# An antibody Fv against a zinc-binding protein

The starting design is an antibody Fv whose heavy (VH) and light (VL) chains both sit on a mostly helical face of the target, a zinc-binding protein. All structures and outcomes here are predictions, with no measurements behind them.

Target: MTTRSNLPLVYSCSGCSSAAQLANHLALRLDRAGLAEMSCIAGIGGDVPALVATARKAARAGRPVLAIDGCALACARACLHQRGLAPTEHVQLAEDGVRKSYHADFDPAQADRLYDRLAHRIAQLGPVSPEPSSVPGAPTRRTAPG

Starting design: VH: QVQLQESGPGLVKPSETLSLTCTVSGFSVSKGIWHWVRQAPGKGLEWLGVIIGNGNTTYNTPFTSRLTISVDTSKNQFSLKLSSVTAADTAVYYCARSYPEQGFHWGQGTLVTVSS VL: EIVLTQSPDFQSVTPKEKVTITCRASQSILASLHWYQQKPDQSPKLLIKHASELASGIPSRFSGSGSGTDFTLTINSLEAEDAATYYCQQRYKLQTTFGQGTKLEIK

Here is the predicted structure of the unmutated complex.
């Protein structure tokens, strides 16, 4: 019996800015925490068969896919879209108050707060047990726009 | 508001299994990150393990052979089973929820005594 | 396995004095270090989150500092009600750990 089977997939953008480096940092922490399995966005963008097959299999199985982009260019999401795929959740760090093209390093406290939020968010996406509807007649996904 | 309530026997005989349940209200157990922590009398806090609402678990290394943490979504509960207990397992047991950016939300704790 | 080592284990202190408690992590945990106060027969109470951010409702005499591996909790003017045991916690990993605790008593 495996404890990591059906973990959400996570992809992060790759780039030179502090925001892109933060996106990669967050994806790595989720993977190392056992909350997600990080896969290679370069393989998706480059149309590498084995790596694209991983993403397509995830989509067919209903396995959640998280894409983390550092800025509005949304390169990780665009790579997935080029393969006819969409992430289950998309995080754009600029919308979370991350400023790109700052100093060489991202702010450690900001990184920890964002990781904390993402870890809890991805736990809500976990595919092993969640049911889409739990209450007869009650809408479940319109609780709040936020 | 989210509330956590530990329940289970306060006395367990040596070599038997300690079993505790944490009842969660105000939030779906399937969507959270849930911890068990214990504290032996006069001692420090000892993290036992965590279960994510999807059923994925991680245990503190000394406990990997004896500890099982599980989720029951139909009752909105998560549970701890610790097998082959000794007097060293006498402690206050806390269930806890991780909150984003706010530390743990702790249950009130329940004392479990391991004695003949 | 991230080990947190607190210092000192015990300190007897005079009211109005400054108290410093340290926590050292066995590897970098960025700012993912939190401080708790625990009084007898109570659940732990959060004091400081993310190394330096004061939790809601906590008096300003408490402060935290540090990043990476070395962290400090400071009580700037100790009051009698601050007699308690203090714990650091890392949440850098889902596999959280606690320091062994620092007990403060009032002279």

Numbering is sequential along each chain. Binder residues are marked VH or VL, and unmarked residues belong to the target.

Much of the interface follows one target helix. VL Ala31 and VL Ser32 hydrogen-bond to Asp112, VL Arg91 forms a salt bridge with Asp116, and VH Glu101 forms another with Arg117. Further along, VH Ile33, VH Ser98 and VH Pro100 gather around His120. Off this helix, CDR-L3 reaches Arg29 and Leu35. Each trial is made on the template, the best design so far, and compared with it.

Trial 1. Swapping VH Glu101 to Gln and VL Tyr92 to Asp is predicted to be very harmful. In CDR-H3, the glutamate lies against Arg113 and Arg117 and pairs with the latter; glutamine keeps the shape but loses the charge. In CDR-L3, the tyrosine rests on Arg29, and aspartate offers much less surface. The variant cannot be placed reliably, and either loss could be responsible.

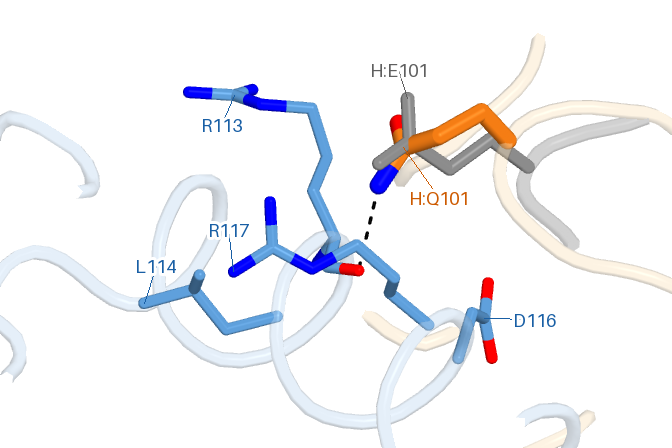
VH Glu101 (gray) to Gln (orange), with target Arg113, Asp116 and Arg117 in blue. Here and below, any dashes link polar atoms that lie close in one sampled model; some don't hold up in repeat predictions, and the text doesn't count them.

Trial 2. With VH Tyr99 to Lys and VL His50 to Asp, the design is far less likely to bind, by the model. The CDR-H3 tyrosine only grazes Asp116 and His120, while the CDR-L2 histidine leans on Arg113. Aspartate might seem a good partner for that arginine, but nearby Asp112 and Asp116 may repel it. No dependable pose emerges to check this.

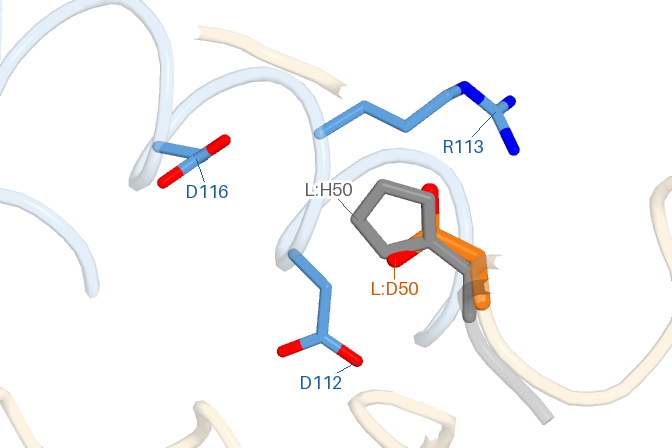
VL His50 to Asp, with target Asp112, Arg113 and Asp116.

Trial 3. Changing VH Gly53 to Ile and VH Glu101 to Arg is expected to hurt badly. The CDR-H2 glycine has no lasting target contact, though a branched side chain could strain its loop. The arginine replaces the salt-bridge partner of Arg117 with a like charge. The new placement is uncertain, but together with trial 1 this suggests that the site prefers an acid.

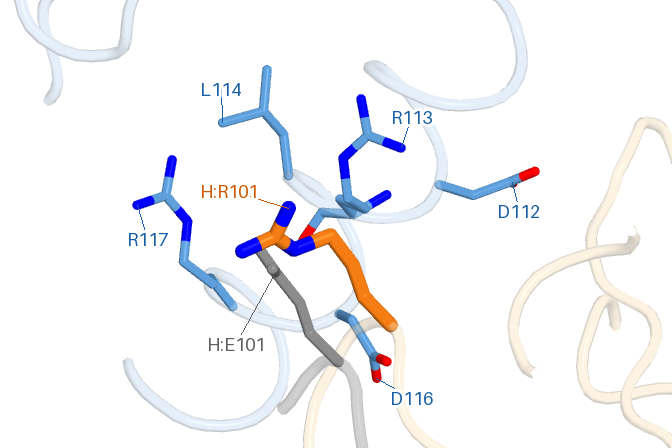
VH Glu101 to Arg, laid onto the earlier pose, with target Arg113, Asp116 and Arg117.

Trial 4. VH Ile52 to Met, VL Ala31 to Ser and VL His50 to Arg are together predicted to be strongly harmful. In the template, the isoleucine makes nonpolar contact with Leu35 and Ala123, and the alanine fits against Ala109. Replacing the histidine would put a long, positive side chain beside Arg113. Repulsion there is plausible, but without a trustworthy pose the cause stays open.

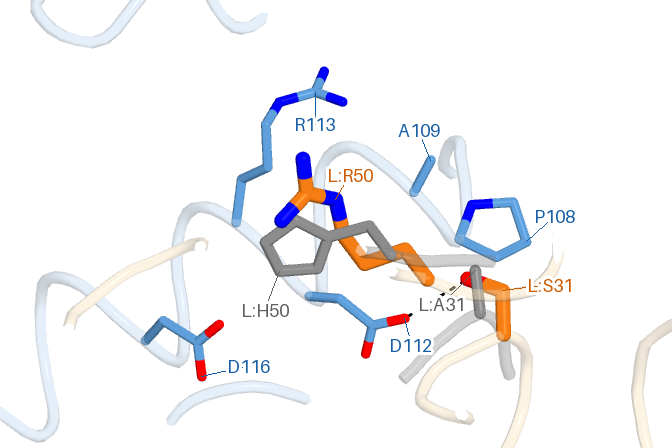
VL His50 to Arg and VL Ala31 to Ser, with target Ala109, Asp112 and Arg113.

Trial 5. The swaps VH Asn56 to Arg, VH Tyr99 to Glu and VL Thr96 to Val are predicted to be harmless, with no clear gain. The CDR-H2 asparagine only brushes Leu7 and Gly34, whereas arginine lies against Gly34 and hydrogen-bonds to its backbone. VH Glu99 stays as peripheral as the tyrosine, and neither residue at VL 96 engages the target. VH Ser98 loses its packing against His120, which may offset the new bond. The template is unchanged.

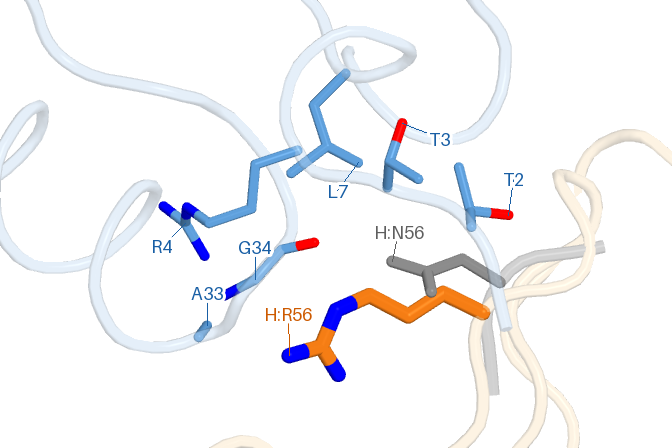
VH Asn56 to Arg, with target Thr2, Leu7, Ala33 and Gly34.

Trial 6. Turning VL Leu30, VL Ala31 and VL Arg91 all to Tyr is expected to hurt severely. The leucine and alanine sit close against Pro108, Ala109 and Asp112, and the arginine pairs with Asp116. A ring may not fit where the alanine does, and tyrosine cannot keep the salt bridge. Both reasons are inferred from the old contacts, since the variant finds no convincing position.

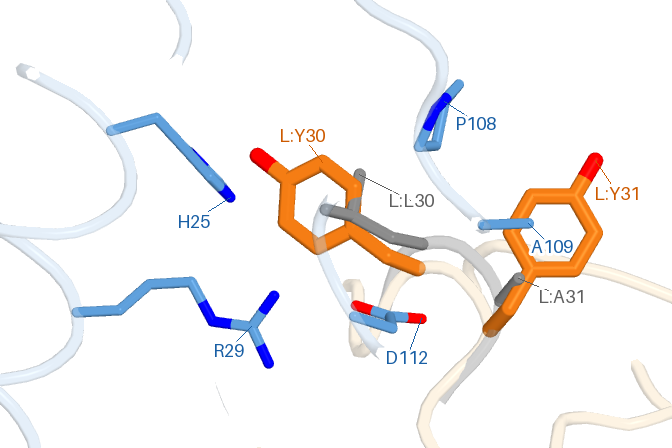
VL Ala31 to Tyr and VL Leu30 to Tyr, with target His25, Pro108, Ala109 and Asp112.

Trial 7. With VL Leu30 to Ile and VL Leu94 to Val, the design is more likely to bind, by the model. VL Ile30 trades the leucine's packing against Pro108 and Asp112 for light contacts that extend to His25 and Arg29. VL Val94 meets Ala33 instead of Leu35. The pose shifts: VL Ala31 gains Pro108 and VL His50 hydrogen-bonds to Asp112, while VL Ala31 and VL Ser32 lose their backbone bonds to that aspartate. Both swaps are conservative, so the gain may come from this reseating. The variant becomes the template.

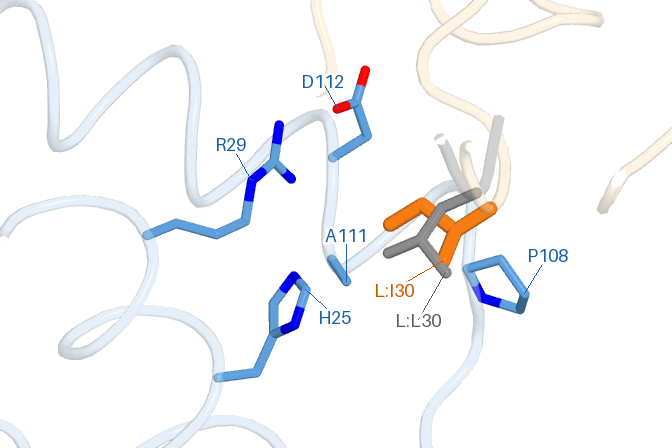
VL Leu30 to Ile, with target His25, Arg29, Pro108 and Asp112.

Trial 8. The combination of VH Lys31 to Glu, VH Tyr99 to Ser and VL Ile30 to Gly is predicted to be highly harmful. The CDR-H1 lysine lies against Gln124, and the other two residues touch the target only lightly. Reversing a charge or removing side chains that support the loops could matter, but these sparse contacts do not explain so large a drop, and the new pose is unreliable.

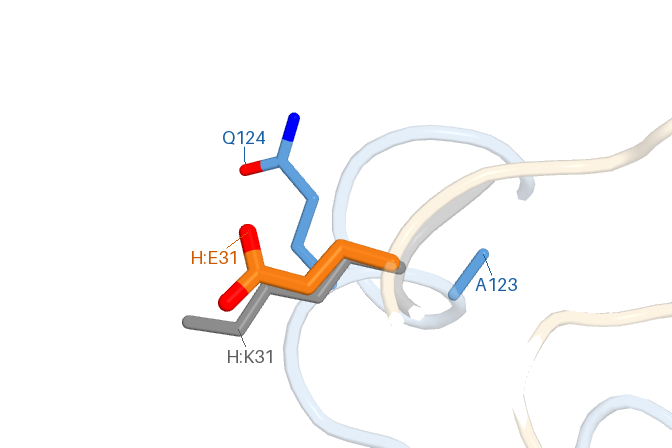
VH Lys31 to Glu, laid onto the earlier pose, with target Ala123 and Gln124.

Trial 9. Swapping VH Ile33 to Phe, VH Asn54 to Lys and VH Asn56 to Arg is expected to help. In this template the CDR-H1 isoleucine reaches only Ala123. With a shift in pose, phenylalanine spans Leu35, Ala119, His120 and Ala123, a largely nonpolar patch that should suit a ring. VH Arg56 hydrogen-bonds to the backbone of Ala33 and Gly34, while VH Lys54 gives up the asparagine's contact with Pro127 and just skims Ala123 and Gln124. The ring is a plausible contributor, though no swap is isolated. All three carry forward.

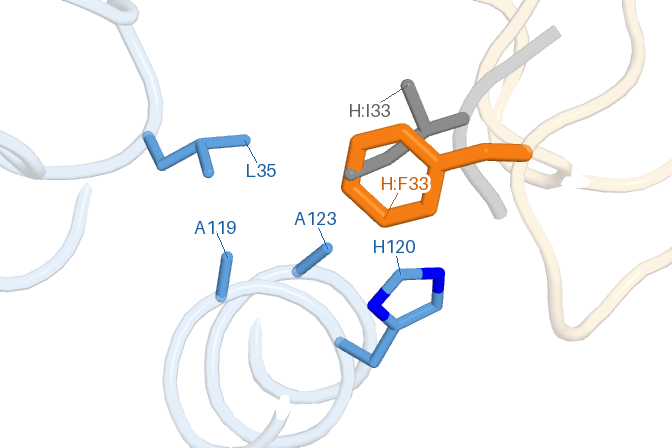
VH Ile33 to Phe, with target Leu35, Ala119, His120 and Ala123.

Trial 10. VL Glu53 to Gln with VL Tyr92 to Trp leaves the design less likely to bind, by the model. The CDR-L2 glutamate forms a salt bridge with Arg113, which glutamine reduces to simple contact. Tryptophan keeps the packing and backbone bond at Arg29 and adds His25. The lost charge pair is therefore the readier explanation, although the larger ring may have its own cost.

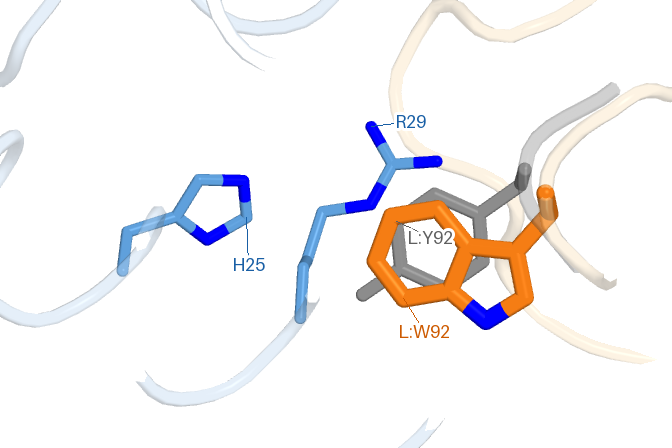
VL Tyr92 to Trp, with target His25 and Arg29.

Trial 11. Changing VH Arg56 to Gly and VL Ser32 to Gly is expected to hurt greatly. Without the arginine, the bonds to the backbone of Ala33 and Gly34 disappear. In CDR-L1, the serine's hydrogen bond to Asp112 in this template fades to a faint contact. VL Glu53 gains packing against Arg113, apparently too little to make up for losing polar anchors on both chains.

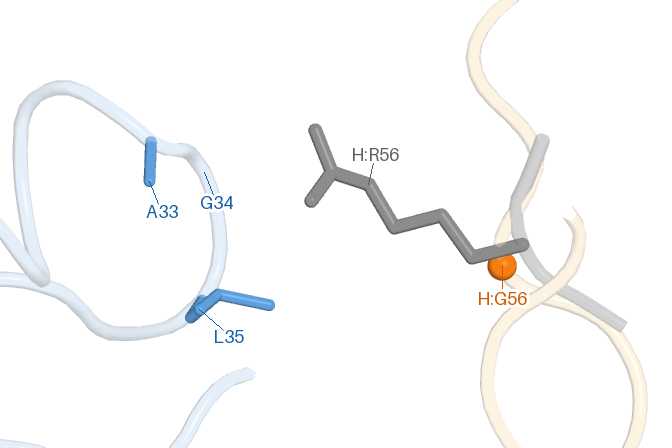
VH Arg56 to Gly, with target Ala33, Gly34 and Leu35.

Trial 12. A design with VH Arg56 to His, VL Ser32 to Lys and VL Arg91 to Asn is much less likely to bind, by the model. Histidine may be too short to reach Ala33 and Gly34, and asparagine cannot form the salt bridge with Asp116. Lysine complements Asp112 in charge but may be too long for the serine's place. The variant has no settled pose, so these remain inferences.

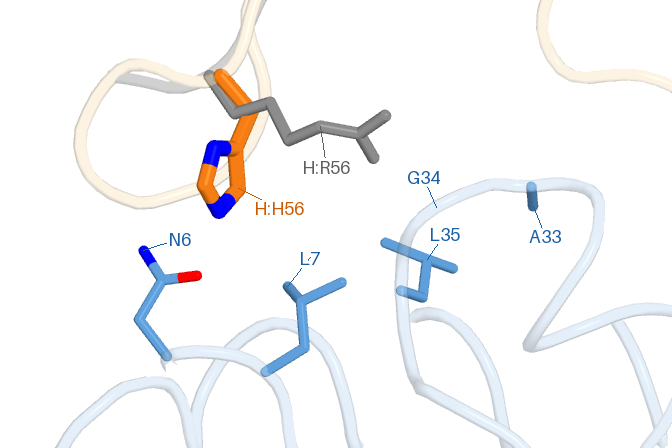
VH Arg56 to His, laid onto the earlier pose, with target Leu7, Ala33 and Gly34.

Trial 13. Together, VH Tyr99 to Glu, VL Ile30 to Tyr and VL Val94 to Leu are predicted to be helpful. Where the isoleucine meets His25 and Asp112, tyrosine lies against His25 and Phe106, both natural partners for a ring. VL Arg91 gains a backbone hydrogen bond with Arg29. VH Glu99 only grazes His120, and the restored VL Leu94 has looser contact with Ala33 than valine does. VL Tyr30 also appears in trial 6, so that loss probably reflects its companion swaps or the earlier template. This variant is the new template.

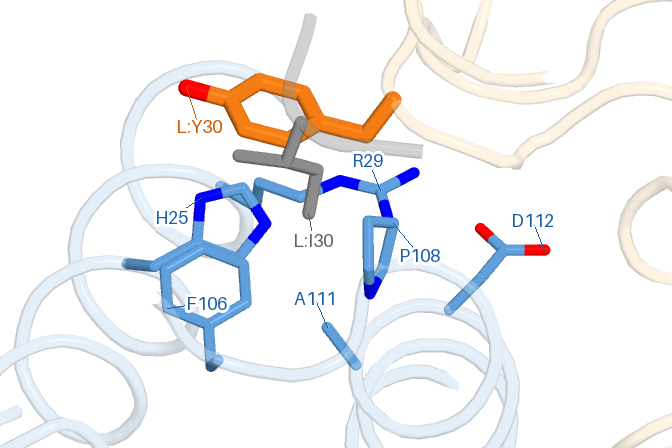
VL Ile30 to Tyr, with target His25, Arg29, Phe106 and Asp112.

Trial 14. Swapping VH Glu99 to Arg and VL Ala31 to Ser is expected to hurt a great deal. The alanine nestles against Pro108 and Ala109, whereas serine merely brushes Asp112. The arginine stays peripheral, near Asp116 and His120. As the pose shifts, VH Pro100 gains Arg117 and VL Ser32 bonds to Arg29, but VH Lys31 loses Gln124, VH Ser98 its bond to His120, and VL Tyr30 its contact with Phe106. Either the added hydroxyl or the reversed charge may unseat the binder.

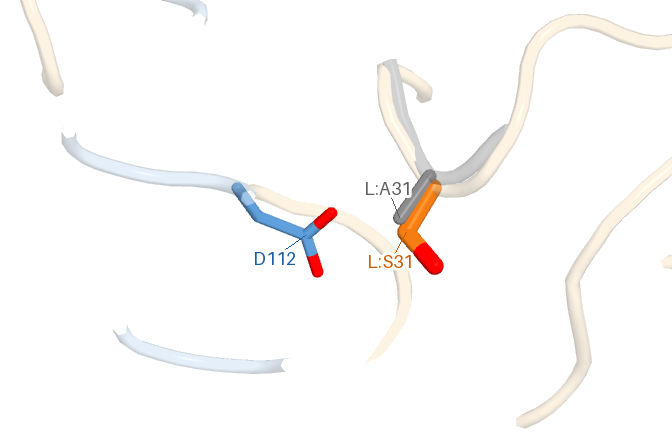
VL Ala31 to Ser, with the old binder laid onto the new pose and target Asp112 shown.

The best design is the template from trial 13, which has a confidently modelled interface and is far more likely to bind than the start, by the model. It carries VH Phe33, VH Lys54, VH Arg56, VH Glu99 and VL Tyr30.

Final design: VH: QVQLQESGPGLVKPSETLSLTCTVSGFSVSKGFWHWVRQAPGKGLEWLGVIIGKGRTTYNTPFTSRLTISVDTSKNQFSLKLSSVTAADTAVYYCARSEPEQGFHWGQGTLVTVSS VL: EIVLTQSPDFQSVTPKEKVTITCRASQSIYASLHWYQQKPDQSPKLLIKHASELASGIPSRFSGSGSGTDFTLTINSLEAEDAATYYCQQRYKLQTTFGQGTKLEIK

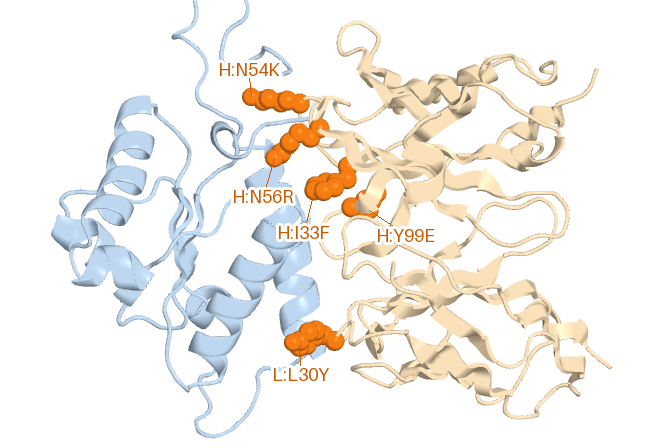
The final complex, with the target pale blue, the binder pale orange and side chains that differ from the start as orange spheres.

The predictions favor a binder that matches the charges along the target helix: acids at VH 101 and VL 53 for Arg117 and Arg113, arginine at VL 91 for Asp116, and hydrogen-bonding serine and histidine at VL 32 and VL 50 for Asp112. Around these, they favor rings at VH 33 for the Leu35 and His120 patch, at VL 30 for His25 and Phe106, and at VL 92 for Arg29. A small alanine suits VL 31. Arginine suits VH 56, though its partner varies and is Thr2 in the final model.

Since every trial combines swaps, the cautions are inferences too. The predictions weigh against removing the salt bridges, placing Asp or Arg at VL 50, enlarging VL 31, putting a positive charge at VH 99, and cutting contact residues down to glycine.